# Side-chain replacements in a minibinder against a polyhydroxyalkanoic acid system protein

The target is a polyhydroxyalkanoic acid system protein from Planctomycetia, or possibly one domain of it.

Target sequence: MFRFRPGRHRSARVPKFNFEIPHNLTAEEAQSRVQRFAESMESKFGDKASDMHQTWNGNTLAFGFQTFGIKIAGEIESQENKLLVRGDLPLKAVVFKGKIESEMKQLLGRFMS

Its site combines a hydrophobic helical surface (Leu91, Val94, Val95 and Phe96) with Ile70 on a strand and Phe68 on a loop. Lys92, Lys97, Lys99 and Glu103 add charge. The binder has 76 residues and meets this site with two helices.

Starting binder sequence: SKLEKELMKAMEEFPEVVEKKLEKALENGEDPEEVAERYKDIQDRLFSIFEGEGSEEEKEEALKEVKEEIKELKKQ

Folding the sequences together gives this model.
Amino acid sequence: MFRFRPGRHRSARVPKFNFEIPHNLTAEEAQSRVQRFAESMESKFGDKASDMHQTWNGNTLAFGFQTFGIKIAGEIESQENKLLVRGDLPLKAVVFKGKIESEMKQLLGRFMS
Amino acid sequence: SKLEKELMKAMEEFPEVVEKKLEKALENGEDPEEVAERYKDIQDRLFSIFEGEGSEEEKEEALKEVKEEIKELKKQ
């Protein structure tokens, strides 16, 4: 019997990103800043990324885009004094995880100050 | 430009090559994040070129070196 079983239970650590960005704003102001960030990113980088999209659900922006052949999707939740940023990384993006987090912290952080 | 096109191709090819290594790591019960660390040097060099550091001549030489390393990695 030839059944391939499971890197899955041994690789339960499929890559995700999950981090916080502090700010000194109310949740409502932070949400407005995230909206401007999302509009700015689409305006500045739309020709370098494809399939950009965003959808709001209350205080949470769901986003997705593709760059370098990699699909990235996640959420930004606007809270008092912090943003919660989380999402999934496809396996091939694992090597870029630290760089992705650093760049998002830098770019989003500028919009929060 | 020719440098920009070659860089974008390398930026797209590198993660594909690494993914194959990570798929094998998962089959063997290895941690894909630990395996990915083996290729961090190549990643850092690609992003250094992408972010505009150095002269055009330095970028061209760095990209040539990185492309050779990606090619060798693909053969393994």

All structures and binding effects here are computed, and none is measured. Each variant is built from the best design so far and compared with it.

## Variant 1: E51H

Binder Glu51, on helix 2, forms a salt bridge with target Lys99 but lies near the like charge of target Glu103. E51H has essentially no predicted effect on binding. Histidine gives up the bridge and only grazes Glu103, so a lost attraction may offset a relieved repulsion. Glu51 stays.

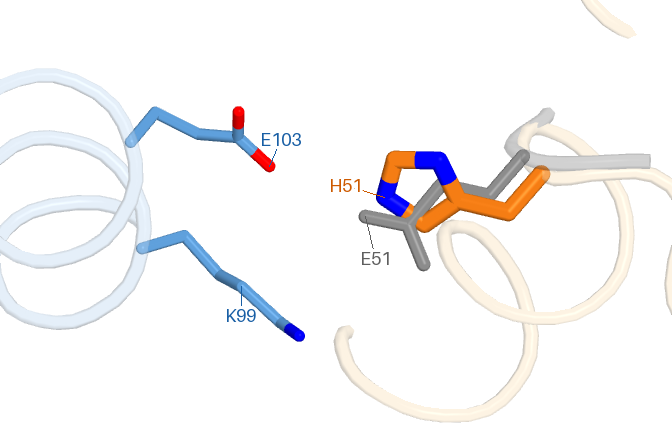
E51H near target Lys99 and Glu103, with the old side chain gray, the new one orange and target residues blue. These views use one predicted model apiece and draw its polar contacts as dashes; only those that persist from model to model count as bonds in the text.

## Variant 2: L22I

Binder Leu22, on helix 1, rests against target Leu91 and Val94. My read on L22I is a probable gain in predicted affinity. Ile22 keeps the Val94 contact, while binder Val18 reaches target Val95 and binder Phe47 reaches target Phe68. Binder Gln43 loses its packing against Val95. The β-branched side chain may let the helices settle differently on the hydrophobic patch. L22I is carried forward.

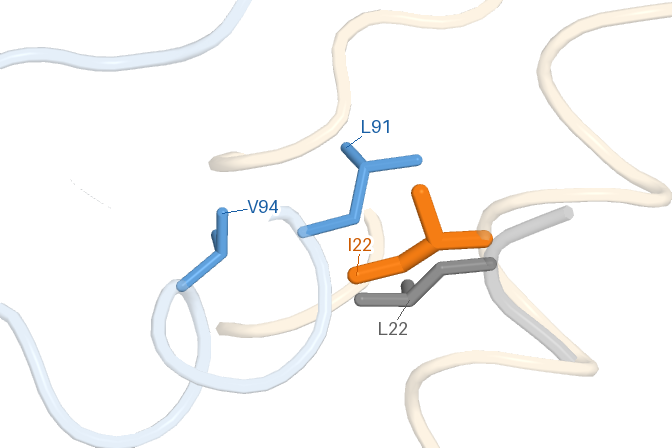
L22I beside target Leu91 and Val94.

## Variant 3: E12I/D31Q

Binder Glu12, on helix 1, touches target Phe68, while Asp31, in a binder loop, has no stable contact. Relative to the best design so far, E12I/D31Q is predicted to benefit binding. Ile12 still meets Phe68, Gln31 stays unengaged, and neighboring Pro32 now touches target Val94. A hydrocarbon side chain plausibly suits the phenyl ring better than a carboxylate, though this variant cannot separate the replacements. Both are carried forward.

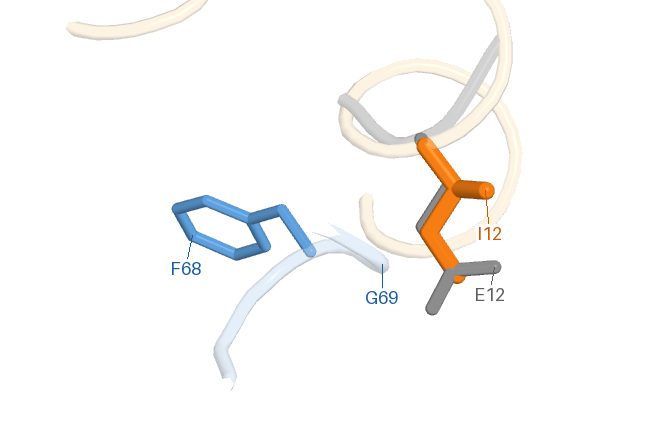
E12I beside target Phe68 and Gly69.

## Variant 4: L26E/F50L

Binder Leu26, on helix 1, contacts target Leu91, and binder Phe50, on helix 2, contacts target Phe68. For the L26E/F50L variant, the modelled interface binds about as well. Both new side chains merely brush those partners, which suggests that the original contacts are peripheral. Neither is kept.

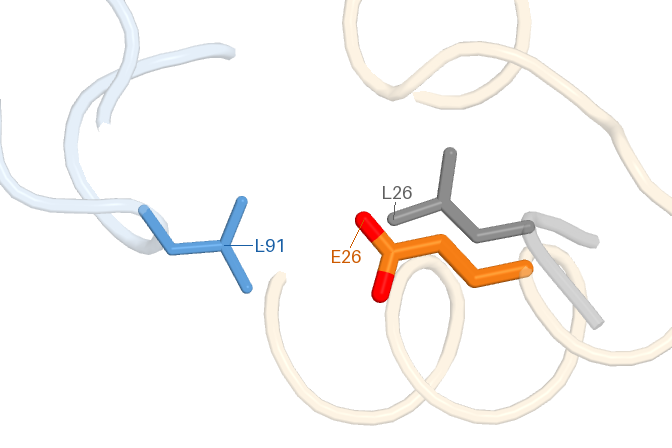
L26E beside target Leu91.

## Variant 5: A36R

Binder Ala36, on helix 2, sits against target Val94 and Val95. A36R sharply weakens predicted binding. The complex cannot be modelled reliably, so the new contacts are unknown. A long, charged side chain probably cannot fit where a methyl group meets the valines. Ala36 stays.

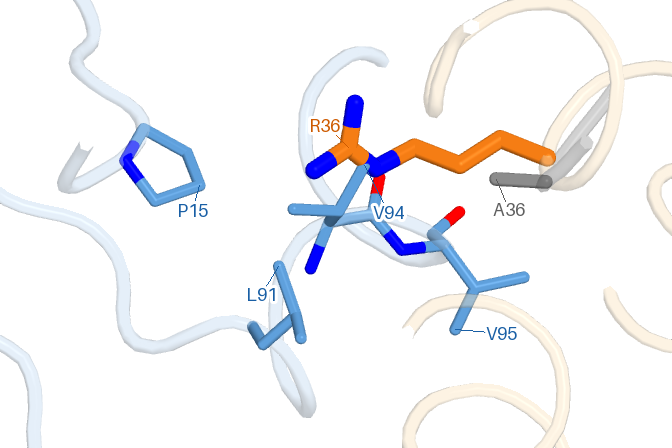
A36R laid onto the earlier design's pose, with target Pro15, Leu91, Val94 and Val95.

## Variant 6: M11Y/Q43F

Binder Met11, on helix 1, touches target Phe68. Binder Gln43, on helix 2, hydrogen-bonds to the backbone of target Val95 and leans on Phe96. I read M11Y/Q43F as a large loss in predicted affinity.

Tyr11 retains Phe68, and Phe43 contacts target Val95, Phe96 and Lys99 but cannot make the hydrogen bond. Binder Phe14 also loses target Phe96. The missing bond and the added bulk are both plausible causes. The pair is dropped.

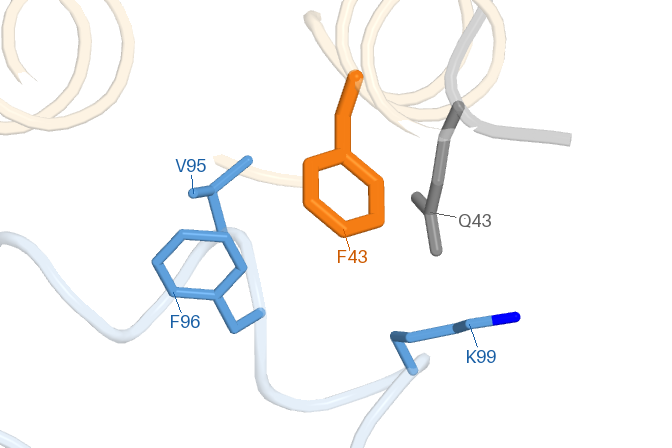
Q43F among target Val95, Phe96 and Lys99.

## Variant 7: I12E/Q43A

Binder Ile12 lies against target Phe68, and binder Gln43 bonds to the backbone of target Val95. I12E/Q43A is expected to be detrimental to binding. Glu12 still touches Phe68, and Ala43 touches target Val95 and Phe96 without the hydrogen bond. A new salt bridge from binder Glu16 to target Lys92 apparently does not compensate. The cost may come from the lost bond, the restored charge beside Phe68, or both. Neither replacement is kept.

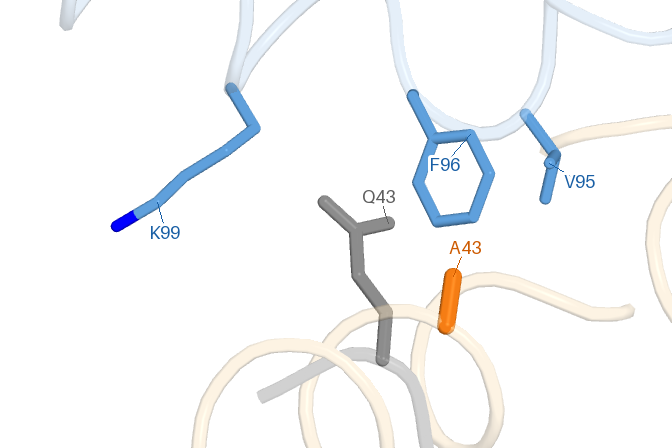
Q43A among target Val95, Phe96 and Lys99.

## Variant 8: E23K/F50Y

Binder Glu23, on helix 1, just reaches target Leu91, while binder Phe50 meets target Phe68. With E23K/F50Y, the interface is predicted to bind much as before. Lys23 makes fuller contact with Leu91, and Tyr50 preserves the aromatic contact. Both positions seem tolerant, and the pair is not adopted.

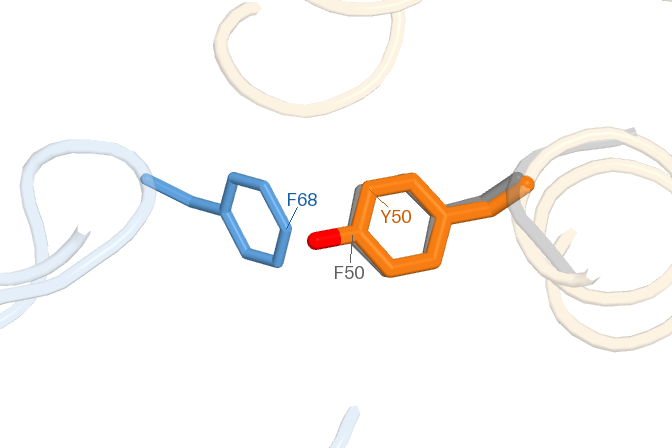
F50Y beside target Phe68.

## Variant 9: F14W/L26Y

Binder Phe14, on helix 1, covers target Val95 and Phe96, and binder Leu26 touches target Leu91. F14W/L26Y greatly weakens computed binding.

Trp14 keeps only Val95, and Tyr26 contacts target His9 and Arg13 instead of Leu91. Binder Ala36 loses Val95, and binder Gln43 loses Phe96. The larger rings may shift the binder away from its close fit at the center of the site, though either could be responsible. Both are discarded.

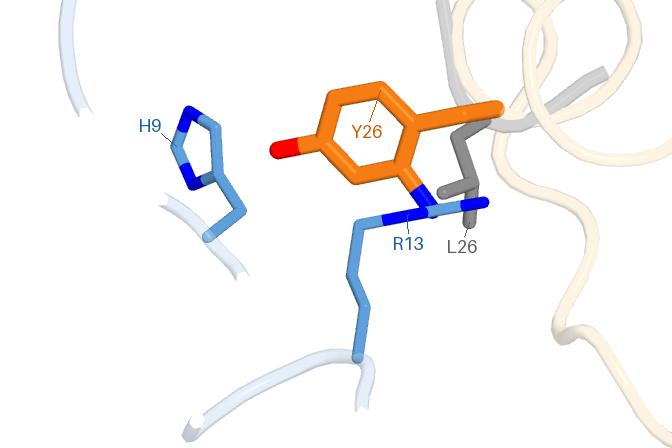
L26Y near target His9 and Arg13, with the old binder laid onto the new pose.

## Variant 10: E23L

Binder Glu23 has only a glancing contact with target Leu91. My read on E23L is probably no real difference in predicted affinity. Leu23 settles against Leu91 as binder Leu26 loses it, so one contact may simply substitute for another. Glu23 stays.

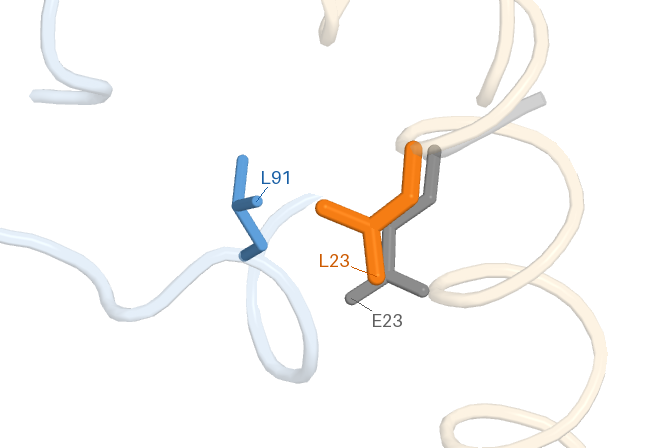
E23L beside target Leu91.

## Variant 11: F14A/F47Y

Binder Phe14 contacts target Val95 and Phe96, while binder Phe47, on helix 2, contacts target Phe68, Phe96 and Lys99. F14A/F47Y is predicted to be highly detrimental to binding. No trustworthy arrangement of the complex emerges. Alanine could leave a cavity, and the tyrosine hydroxyl could be costly to bury, but their effects are not separated. Both phenylalanines stay.

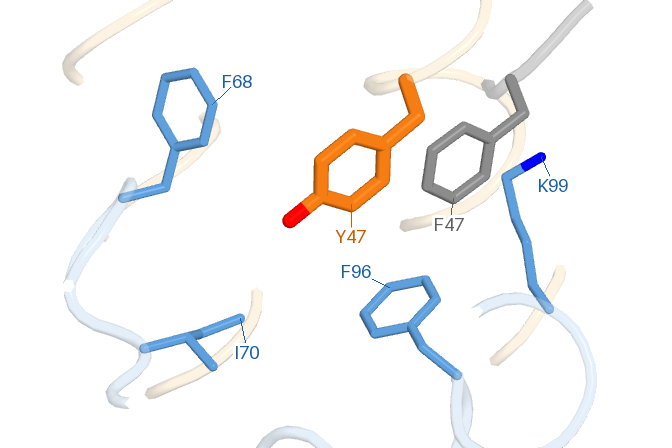
F47Y with target Phe68, Ile70, Phe96 and Lys99.

## Variant 12: M8S/P15Y

On binder helix 1, Met8 touches target Phe68, and Pro15 nestles among target Ile70, Lys92 and Phe96. For the M8S/P15Y variant, the modelled interface binds worse.

Ser8 scarcely reaches Phe68. Tyr15 adds target Phe68 and Val95 to proline's partners, but binder Phe14 loses both Val95 and Phe96. Tyrosine may gain its contacts by displacing its neighbor, and the shorter Ser8 may also contribute. The pair is dropped.

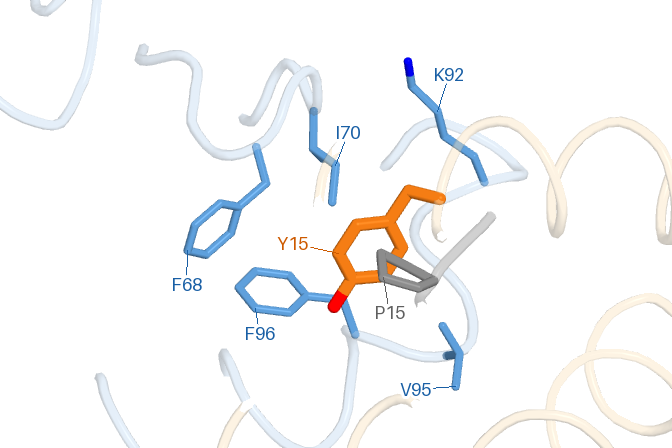
P15Y among target Phe68, Ile70, Lys92, Val95 and Phe96.

## Variant 13: M8T/Q43T

Binder Met8 meets target Phe68, while binder Gln43 bonds to the target Val95 backbone and touches Phe96. M8T/Q43T improves predicted binding.

The threonines preserve these interactions. Binder Met11 gains target Phe96, binder Pro15 gains Val95, and binder Asp44 forms a salt bridge with target Lys99. Some contacts lapse, including that of binder Phe47 with Phe68. Shorter side chains may allow a snugger fit while keeping the hydrogen bond, though the credit belongs to the pair. Both are carried forward.

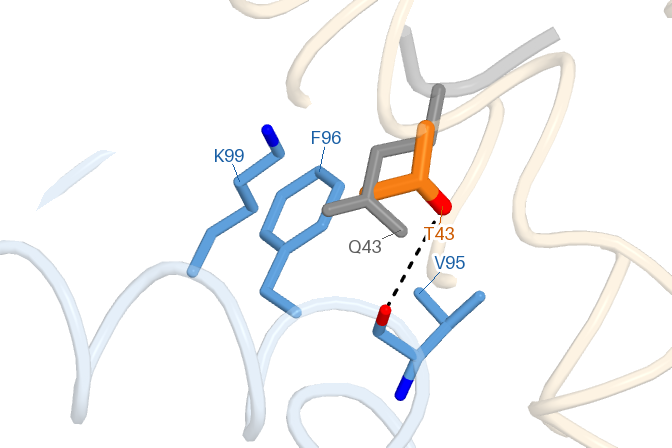
Q43T among target Val95, Phe96 and Lys99.

## Variant 14: Q31E/P32A

Binder Gln31 has no lasting target contact, while Pro32, on helix 2, now touches target Leu91 and Val94. I read Q31E/P32A as making little difference to predicted affinity. Glu31 remains free, and Ala32 only skims proline's partners, suggesting that this edge contributes little. Neither is kept.

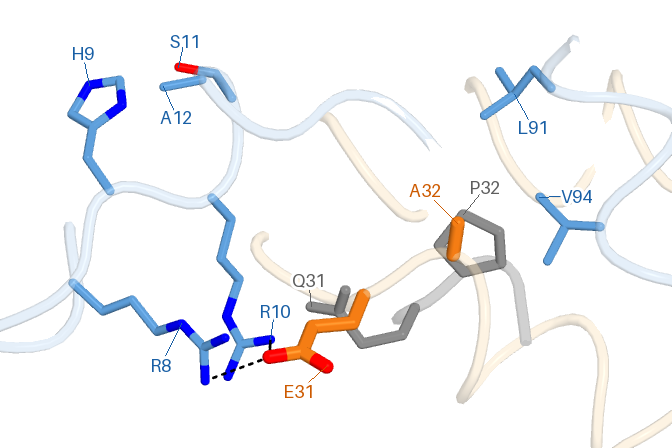
Q31E/P32A with target Arg8 through Ala12, Leu91 and Val94.

## Variant 15: T8I/I12W

Binder Thr8 and Ile12 both lie against target Phe68. Compared with the best design so far, T8I/I12W is expected to harm binding. Both new residues keep Phe68, Trp12 adds target Gly69, and binder Glu16 gains a salt bridge to target Lys92. These contacts do not explain the loss. Thr8 and Ile12 stay.

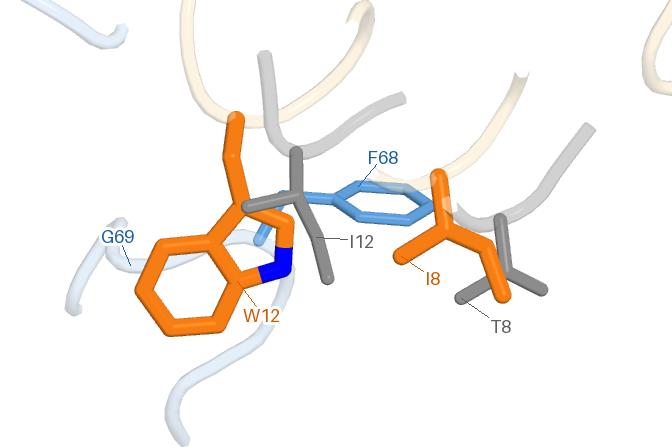
T8I/I12W beside target Phe68 and Gly69.

## Variant 16: K20R/E51F

Binder Lys20, on helix 1, has no stable contact, and binder Glu51 sits near target Glu103, no longer bridging to Lys99. For K20R/E51F, the computed interface binds about the same. Arg20 stays unengaged, Phe51 contacts Glu103, and binder Phe50 reaches target Lys48. Binder Asp44 loses its bridge to target Lys99, perhaps cancelling any relief of repulsion. The pair is not adopted.

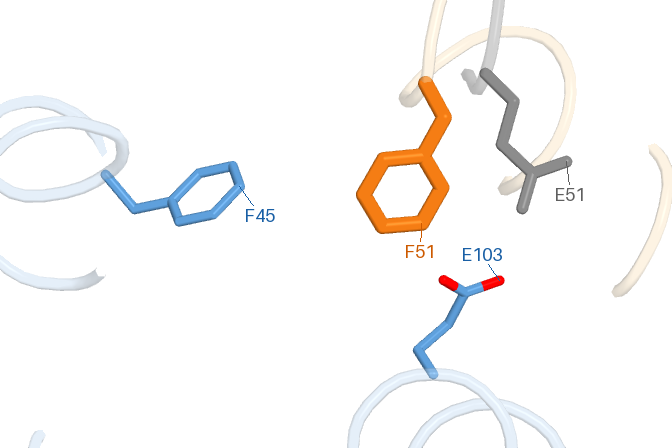
E51F with target Phe45 and Glu103.

## Variant 17: E33M/A36I

On binder helix 2, Glu33 forms a salt bridge with target Lys97, and Ala36 faces target Val94 and Val95. E33M/A36I severely weakens predicted binding.

Met33 has no stable partner. Ile36 still meets the valines, but binder Pro32 loses its contacts and binder Thr43 loses its hydrogen bond. As with arginine, the side chain at position 36 may be too large, here prying helix 2 away. The lost salt bridge could add to the cost. Both are discarded.

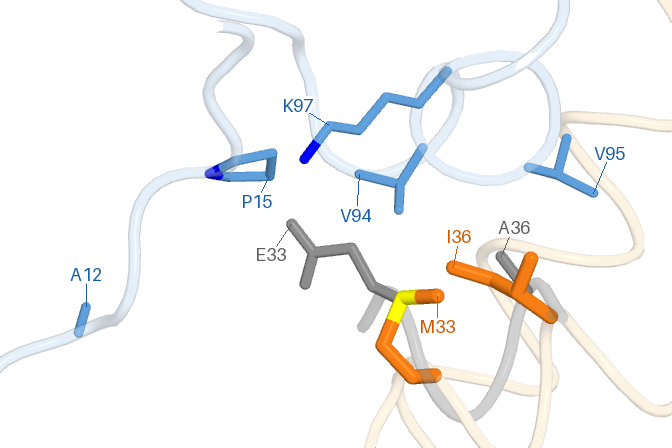
E33M/A36I with target Ala12, Pro15, Val94, Val95 and Lys97.

## Variant 18: E51F

Binder Glu51, near the negative charge of target Glu103, is now replaced alone. My read on E51F is probably no real change in predicted affinity. Phe51 again contacts Glu103 while binder Asp44 loses its bridge to target Lys99, consistent with the same trade as in variant 16. Glu51 stays.

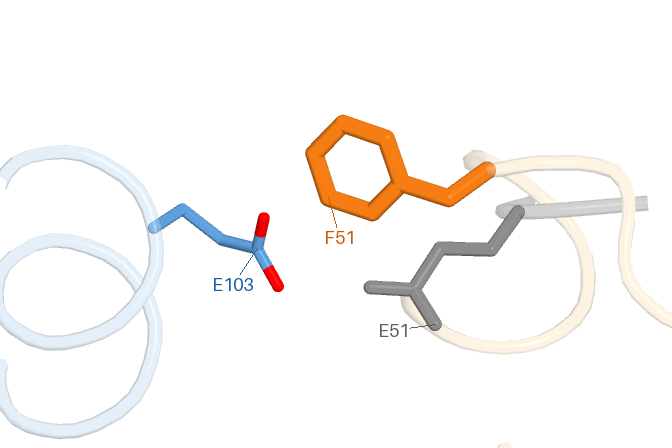
E51F beside target Glu103.

## The resulting design and what the target wants

The best design overall is variant 13, which carries M8T/E12I/L22I/D31Q/Q43T. It is predicted to bind far better than the start, and its interface is modelled with confidence.

Final binder sequence: SKLEKELTKAMIEFPEVVEKKIEKALENGEQPEEVAERYKDITDRLFSIFEGEGSEEEKEEALKEVKEEIKELKKQ

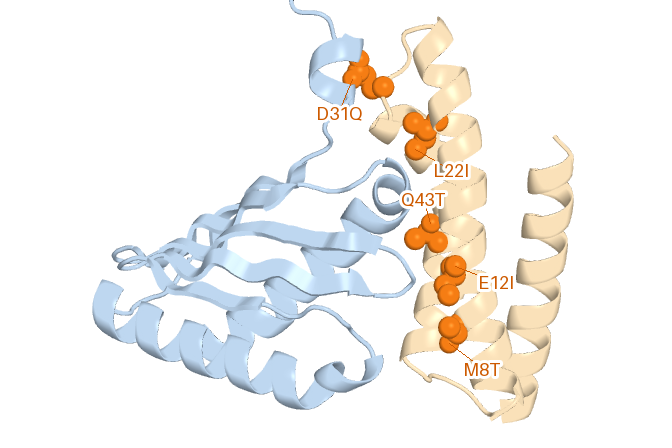
The final complex, with the target pale blue, the binder pale orange and side chains that differ from the start as orange spheres.

The predictions favor a close hydrophobic fit around target Val94, Val95 and Phe96. The binder supplies it with aromatic Phe14 and Phe47, compact Pro15 and very small Ala36. At position 43 they favor a side chain that can hydrogen-bond to the target Val95 backbone, such as threonine or glutamine. Isoleucine at binder position 22, which touches target Leu91 in the final model, is the only gain isolated by a single replacement. Around target Phe68, the favored design places Thr8, Met11 and Ile12, and its acidic Glu33 and Asp44 pair with target Lys97 and Lys99.

Binder positions 20, 23, 31, 32, 50 and 51 tolerate the replacements tried. The predictions argue against enlarging Ala36 and, on evidence from paired replacements, against resizing Phe14, placing large rings at positions 12 or 15, or removing the hydrogen bond at 43. They favor preserving the central fit over adding contacts with bulkier side chains.